A binder for this site has to cover greasy and charged chemistry together. The target, a winged helix-turn-helix transcriptional regulator from Acidobacteriaceae, offers methionines, leucines and small residues along one stretch, and arginines among aromatic rings along another. The starting partner is an acid-rich minibinder of 93 residues. Every structure and every shift in binding below is a computed prediction, unconfirmed by measurement.

Target sequence: MTALPELPCACMSARRLARILTRLYAEEMVGHMEPAQFGLLQMMEHMPLCTQAGLAHALCMDKTTVSRDIAVMKKRGWVEGGRGGLRVTPIGRRLLADTMPHWQRAQKRLRKALGDDGWQALFAAMRAVSYEASA

Starting binder: GKEELLELIEKYSNGTSAKEAVEKAKKFLKEAEENGFDAEVIFMFDIPVAFYEGYLEDDDDDDDDDEDDEEDNEIIVKTIQQGMLDFFDLVFQ

Co-folded model of the target and the binder:
């Protein structure tokens, strides 16, 4: 019996990476908001006609998970919904602005750990997998 | 370089409907990737394109106000066009 498993499953390794990244960003953003909430608020702030379907598709999230996250943020007063779509409230916008430098520190830490080549390879890999999955 | 990216923008920024604009933006991104532009910048524009692709795939809306669809269509087309110009600015600043 060897001490090493068979070759690593790419799917399980990617899930592990996602959990590690979530922890890295959450550590930097303690006291502000969760990384997933930051991502959703940023999309709402920058995307006209922001719908739950668009968010779910862009972020590869279940519609039910997006709906639940949106409901939480509405209850906290960060998000409001209208006929024109979802939008960030003044309270949510202020929280985004307060959170931005903490998120930027997480970005810097990750980029430093990966190096410039590793940073580009990360995004290239994500695009390659996305194209294969949709082909 | 710079001239190649401007050619791609001109080739693919002429969609007249949201659906056409999204499809052309996907081709723009594929060609930009093939021409070796930075993956980070490509991914930044891929997100808005995917967003509106998802918007358009939501066919089960029961909203009866069809006149707003033409305004929404124009907003999406312009947003995608601006995204290509932002792509250029991020690459060449």
């Amino acid at each position: 019996m060897t001490a090493l498993p068979e070759l690593p499953c790419a799917c399980m390794s990617a899930r592990r990476l996602a959990r590690i990244l979530t922890r890295l960003y959450a550590e930097e953003m303690v006291g502000h908001m969760e990384p997933a909430q930051f991502g959703l608020l940023q999309m709402m702030e920058h995307m006209p006609l922001c719908t739950q379907a668009g968010l779910a598709h862009a972020l590869c999230m279940d519609k039910t998970t997006v709906s639940r996250d949106i409901a939480v943020m509405k209850k906290r007063g960060w998000v409001e919904g209208g006929r024109g779509g979802l939008r960030v409230t003044p309270i949510g916008r202020r929280l985004l602005a307060d959170t931005m430098p903490h998120w930027q520190r997480a970005q810097k830490r990750l980029r430093k750990a990966l190096g410039d080549d590793g940073w580009q390879a990360l995004f290239a890999a994500m695009r390659a997998v996305s194209y294969e999955a949709s082909a | 370089g710079k001239e190649e990216l401007l050619e791609l923008i001109e080739k693919y920024s002429n969609g007249t409907s949201a659906k056409e604009a999204v499809e052309k933006a996907k081709k723009f991104l594929k060609e930009a990737e093939e021409n070796g532009f930075d993956a980070e910048v490509i991914f930044m524009f891929d997100i808005p394109v995917a967003f509106y692709e998802g918007y358009l795939e939501d066919d089960d809306d029961d909203d009866d106000d069809d006149e707003d669809d033409e305004e929404d269509n124009e907003i999406i087309v312009k947003t995608i066009q601006q995204g290509m110009l932002d792509f250029f600015d991020l690459v060449f600043q």

The binder's third helix does most of the touching, running from target F123 and R127 to target M47 and H57. Its second helix also reaches R127, and its fourth lies against the target loop carrying P48 and L49. Substitutions are always in the binder, and each design is compared with the incumbent, the best so far.

Predicted binding to the target, given D58->A, stays level. Binder D58, on the third helix, rests against target A53, and alanine only grazes it. That contact seems to contribute little. The starting design remains the incumbent.

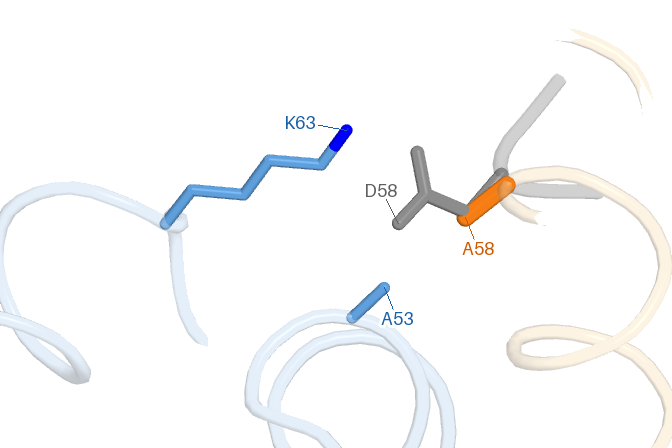
D58->A beside target A53 and K63, with the old side chain gray, the new one orange and target residues blue. Each close-up shows one of several predicted models, with close polar atoms joined by dashes; only those that persist from model to model count as bonds in the text.

Computed binding verdict, E33->Y + D46->E + I75->V: steady. On the second helix, tyrosine trades the salt bridge from binder E33 to target R127 for packing. The longer acid at binder 46 keeps its own bridge to R127, and valine still meets target P48 and L49. Binder K30 gains target Y131, while backbone hydrogen bonds to target Q120 and the contact of binder F43 with R127 lapse. Gains and losses may cancel, and nothing is kept.

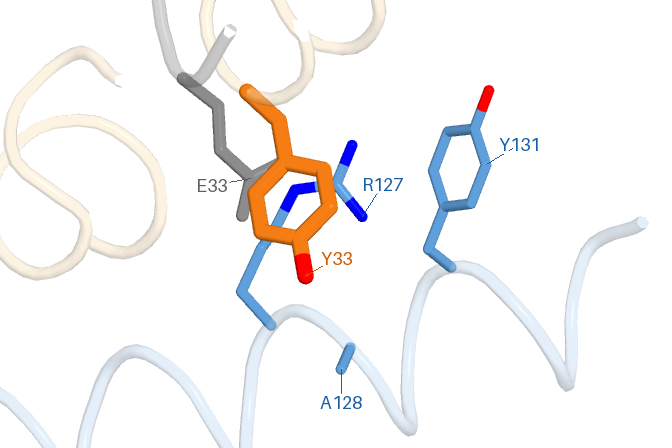
E33->Y with target R127, A128 and Y131.

The E33->D variant is predicted to bind about as strongly as the incumbent. The shorter acid touches target R127 but no longer forms the salt bridge. This ion pair therefore looks dispensable, perhaps because binder D46 also pairs with the arginine. E33 stays.

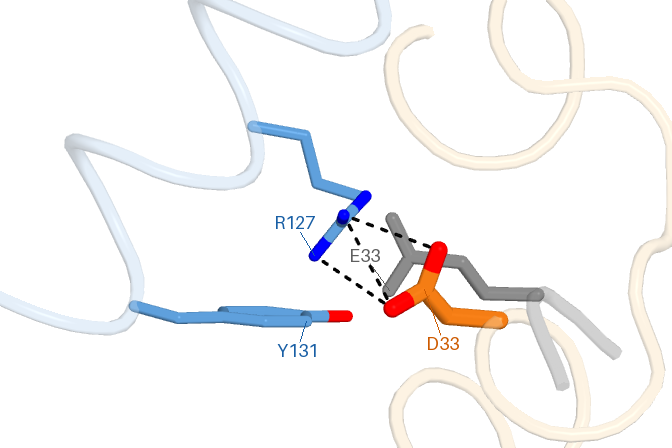
E33->D with target R127 and Y131.

Modelled binding, given E40->L + D72->Y + I76->M, drops steeply, and the design is discarded. In the incumbent, binder E40 forms a salt bridge with target R111, hydrogen-bonds to W119 and Q120, and lies against W119 and F123. Binder D72 and I76 both touch target L49. The variant cannot be placed reliably, so its contacts are unknown. Leucine's inability to make those polar side-chain bonds is a plausible cause, but the fourth-helix substitutions could share the blame.

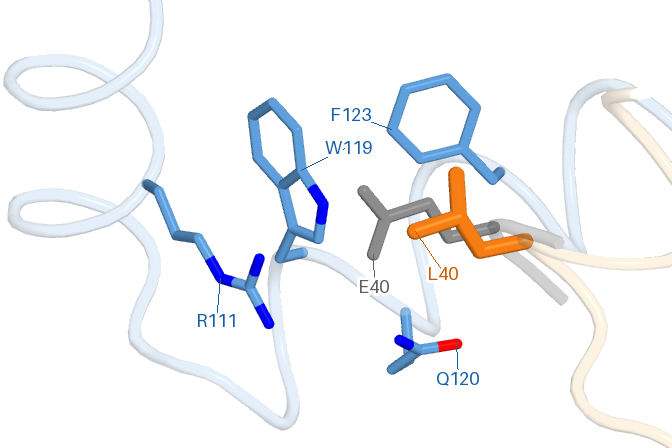
E40->L with target R111, W119, Q120 and F123.

Predicted verdict, E53->A in the binder: much worse. Binder E53 leans on target H57, and with alanine there is no dependable model of the complex. So modest a contact hardly explains so large a loss, although a carboxylate is a natural partner for histidine. The glutamate is retained.

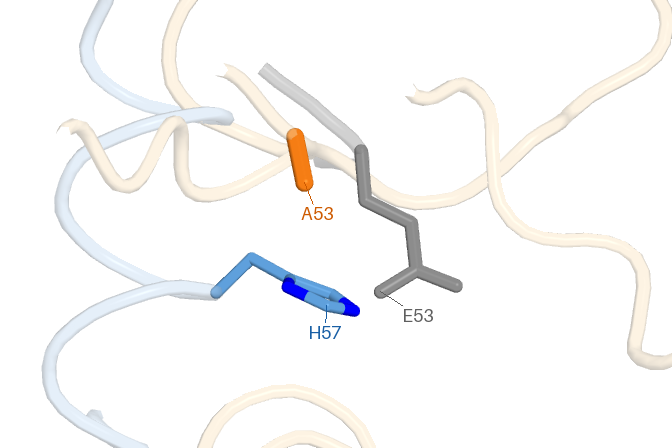
E53->A near target H57, with the variant laid onto the earlier design's pose.

The Y52->E variant is expected to bind far less strongly. Binder Y52 sets its ring against target M47 and hydrogen-bonds to the backbone of target P48. The variant has no trustworthy bound arrangement. Glutamate likely fails on both fronts, bringing charge to a greasy surface and lacking a side-chain donor for the backbone carbonyl. Tyrosine stays.

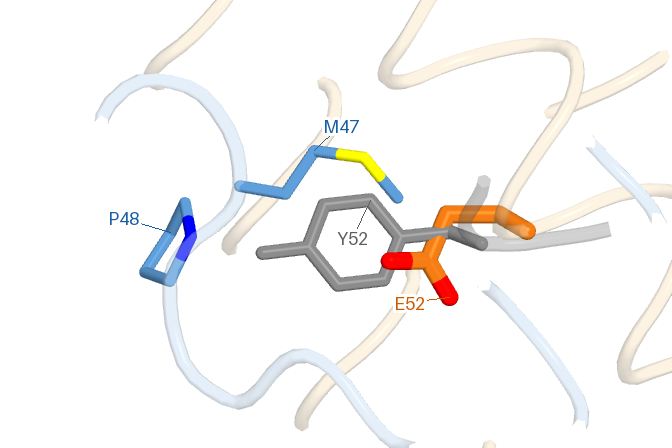
Y52->E with target M47 and P48.

Expected binding, given L29->Y + A50->S + F51->W, drops. Binder F51 spreads across target M43, M47, L49, C50, G54, L55 and A58, and tryptophan keeps most of these but gives up L49 and C50. Binder 50 exchanges a backbone hydrogen bond to target H57 for contact with A58, while binder 29 only skims target R127 in either form. Binder Y55 also leaves target L49, though the second helix gains some packing. The larger ring may fit poorly, but it is not tested alone here. The incumbent stands.

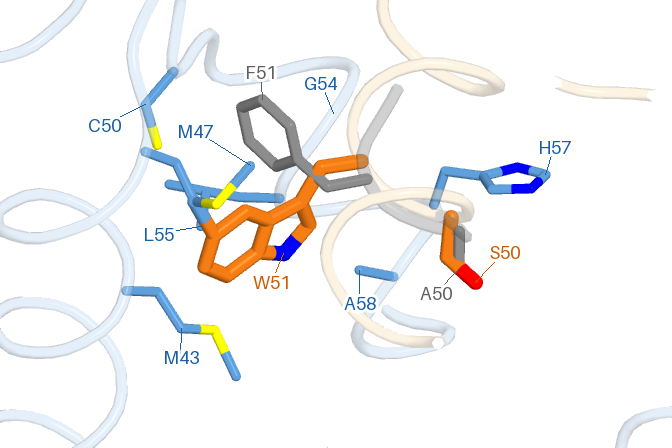
F51->W + A50->S with target M43, M47, G54, L55, H57 and A58.

Computed verdict, F51->A + E57->K: improved. Alanine keeps only target M47 and G54 from the phenylalanine's broad footprint. Binder E57 brushes target H57, whereas lysine has no lasting partner. Binder P48 loses its hold on target M47, and binder A50 and E53 loosen from H57. The contacts do not explain the gain. A small side chain may let the helix settle over target G54, or lysine may relieve repulsion within an acidic binder. Both substitutions pass into the new incumbent.

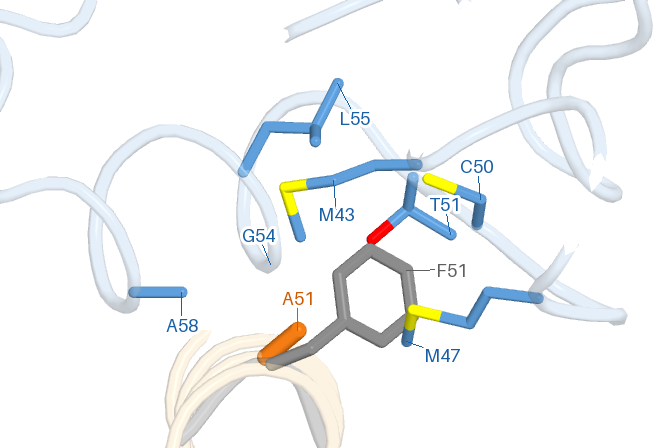
F51->A with target M43, M47, C50, G54, L55 and A58.

The D58->T variant is predicted to bind about as strongly as this incumbent. Here binder D58 has a salt bridge to target K63 as well as its contact with A53. Threonine keeps only the latter, which suggests that the charge is not needed. The substitution is not adopted.

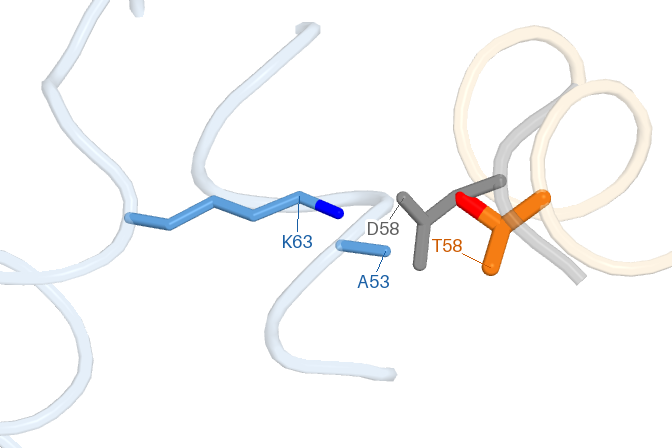
D58->T with target A53 and K63.

Predicted binding, given I42->S + P48->R + A51->Y, falls. Tyrosine refills the patch that phenylalanine once covered and adds hydrogen bonds to the backbone of target L49 and T51. Arginine reaches target M47, and serine still touches target R127. Meanwhile binder A50 leaves target A58, and binder E40 loses its backbone bond to target Q120. A wider footprint at 51 thus brings no net benefit in this company. Bulk may displace the helix, though either other substitution could be responsible. None is kept.

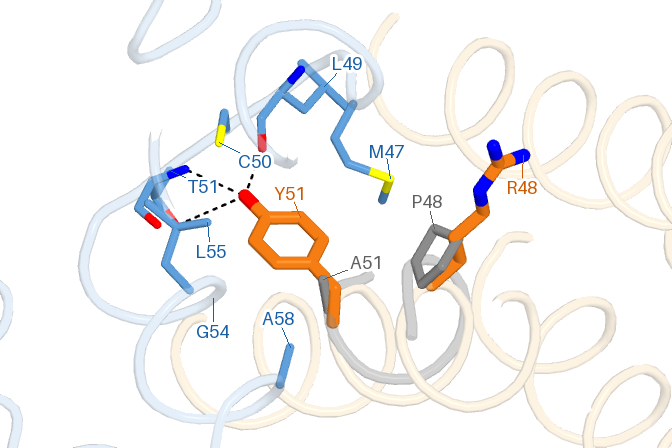
A51->Y + P48->R with target M47, L49, C50, T51, G54, L55 and A58.

Modelled verdict, E53->L + D58->Y: much worse. Binder 53 makes only glancing contact with target H57, before and after. Tyrosine at 58 abandons target A53 and K63 for H57, and binder Y55 slips off target L49. Since alanine and threonine are tolerated at 58, while alanine at 53 is very costly, removing E53 is the likelier cause, though the new ring may add to it. The incumbent is unchanged.

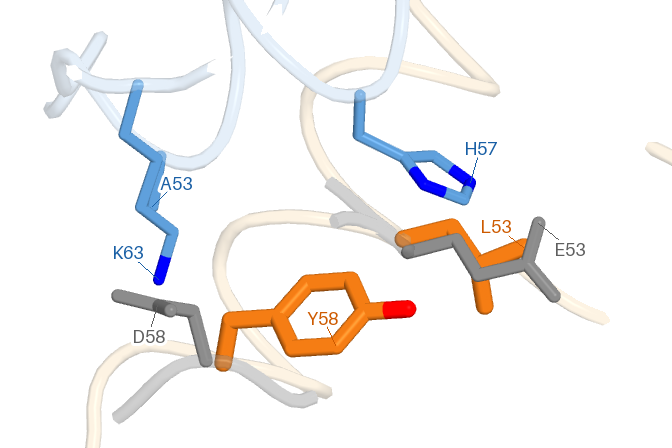
D58->Y + E53->L with target A53, H57 and K63.

The D38->Q + Y52->N variant is expected to bind far more weakly, and is set aside. Binder D38, in a loop, hardly reaches target Q120, while Y52 holds target M47 and the P48 backbone. No credible complex emerges for the variant. Asparagine can donate a hydrogen bond but lacks tyrosine's reach and ring, so together with the glutamate result, suspicion falls mainly on position 52.

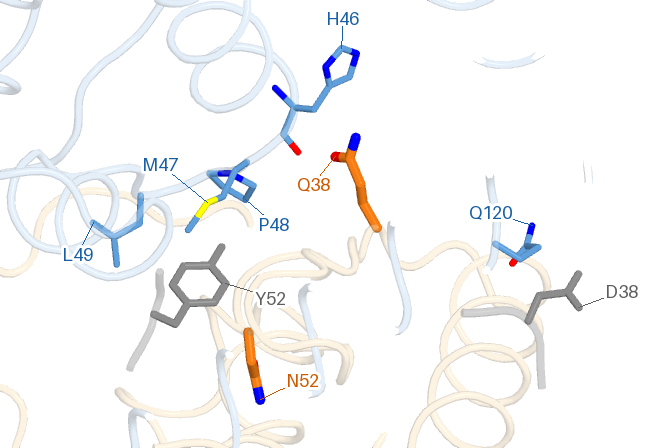
Y52->N + D38->Q with target H46, M47, P48, L49 and Q120, with the variant laid onto the earlier design's pose.

Computed binding, given E33->W + Y55->F, stays level. Tryptophan replaces the salt bridge to target R127 with packing against R127 and A124. Phenylalanine covers target L49 and T51 just as tyrosine does, so the hydroxyl at binder 55 appears optional. Binder K30 picks up target Y131, and binder E40 loses its backbone bond to target Q120. Neither substitution goes forward.

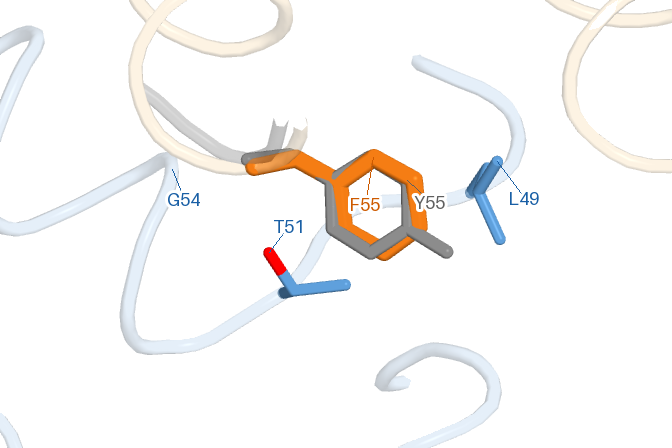
Y55->F with target L49, T51 and G54.

Predicted verdict, E40->S + D46->N + I75->V: worsened. Serine still touches target W119 and F123, but the bridge to R111 and the hydrogen bonds from binder 40 are gone. Asparagine at 46 loses target R127. Valine adds target L49 to its P48 contact, as binder Y55 leaves L49. Valine has already appeared in a neutral design, so the missing acids are the likelier cause, with their shares unresolved. The incumbent holds.

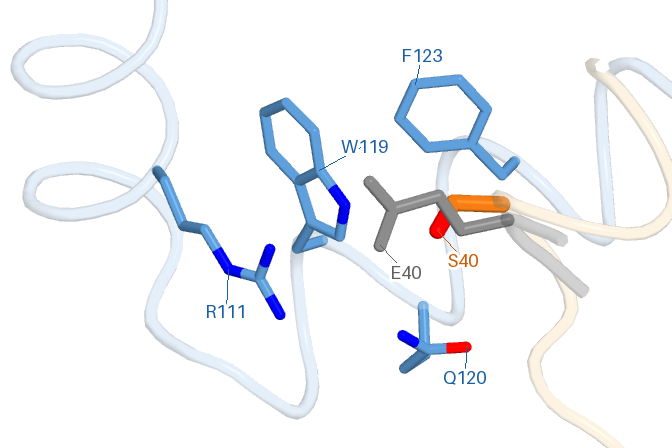
E40->S with target R111, W119, Q120 and F123.

The L29->A variant is predicted to bind more strongly. Both leucine and alanine at this second-helix position sit at the very margin of target R127, and the only new contact is a distant one, binder P48 against target M47. Local contacts offer no explanation. Less bulk may help the binder's helices settle, which would also fit the poorer design carrying tyrosine here. A29 joins the incumbent.

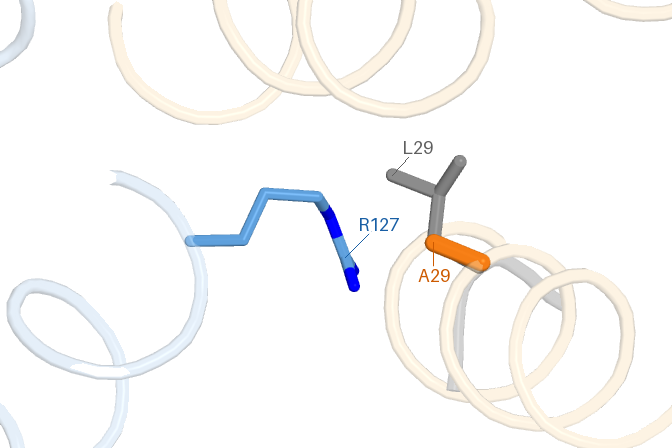
L29->A with target R127.

Expected binding, given I47->M + D58->A + D72->K, rises. Isoleucine at binder 47 reaches only target M43, while the longer, flexible methionine extends to target A58 and L59 too. Alanine at 58 gives up the bridge to target K63 and most contact with A53, and lysine at 72 touches target L49 as aspartate does. Better hydrophobic coverage is an appealing explanation, but the binder also sheds negative charge, and the effects are not separated. This design becomes the incumbent.

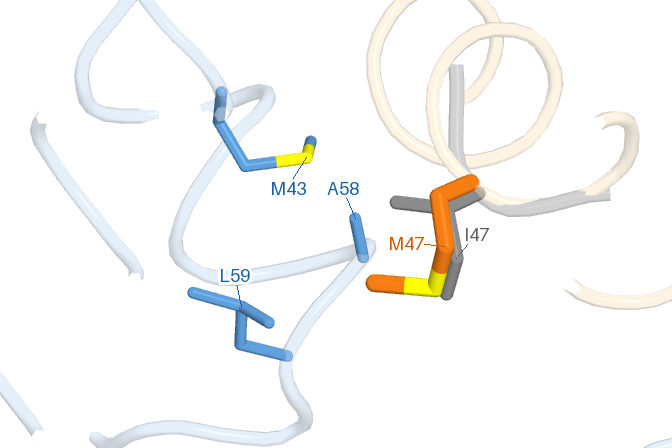
I47->M with target M43, A58 and L59.

Modelled verdict, K30->E + E33->Y + Y52->L: worsened. Leucine keeps target M47 but loses L49 and the hydrogen bond to the P48 backbone. Binder 30 stays on the fringe of target R127 and Y131, and tyrosine at 33 swaps the R127 salt bridge for packing on A124 and R127. Binder A29 gains a backbone bond to that arginine as binder F43 leaves it. Given the earlier tolerance at 33, losing Y52 is the leading suspect, although the charge reversal at 30 may matter. The substitutions are dropped.

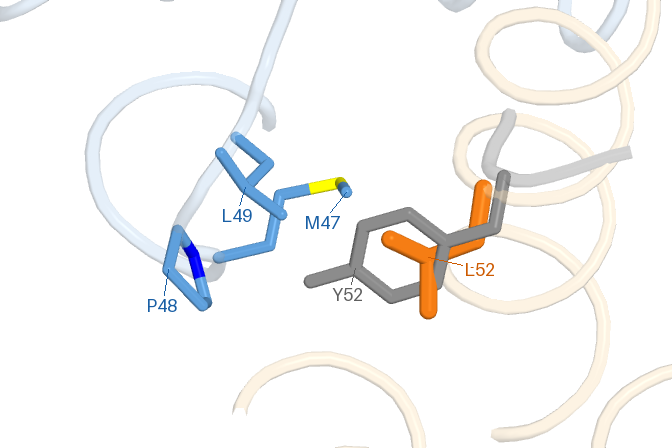
Y52->L with target M47, P48 and L49.

The best design overall carries L29->A + I47->M + F51->A + E57->K + D58->A + D72->K. It is predicted to bind far better than the start, with a confidently modelled interface.

Final binder: GKEELLELIEKYSNGTSAKEAVEKAKKFAKEAEENGFDAEVIFMFDMPVAAYEGYLKADDDDDDDDEDDEEKNEIIVKTIQQGMLDFFDLVFQ

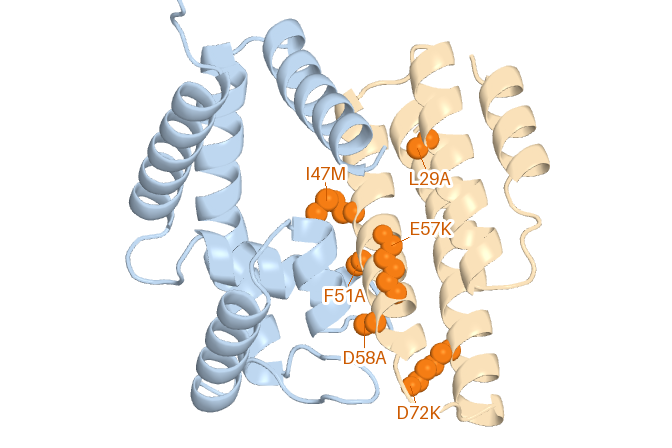
The whole final complex, with the target pale blue, the binder pale orange and side chains that differ from the start as orange spheres.

For this target, the predictions favor a binder helix with polar anchors on either side of a hydrophobic middle. Binder 52 prefers tyrosine, with its ring on target M47 and L49 and its hydroxyl toward the P48 backbone. Binder 53 prefers glutamate, which hydrogen-bonds to target H57 in the final model. Acids appear best at binder 40, facing target R111, W119 and Q120, and at 46, facing R127, though neither is tested alone.

Between the anchors, binder F43, never varied, covers target F123, M126 and R127, and methionine at 47 spans target M43, A58 and L59. An aromatic ring at binder 55 and the fourth helix cover the target loop around L49. Alanine is favored at binder 29 and, on evidence from combined substitutions, at 51. Binder 33 accepts acids or aromatics, and 58 accepts small neutral residues.

The predictions argue against replacing binder Y52 or E53, stripping the acids from 40 and 46, and putting large rings at 51 simply to touch more of the target.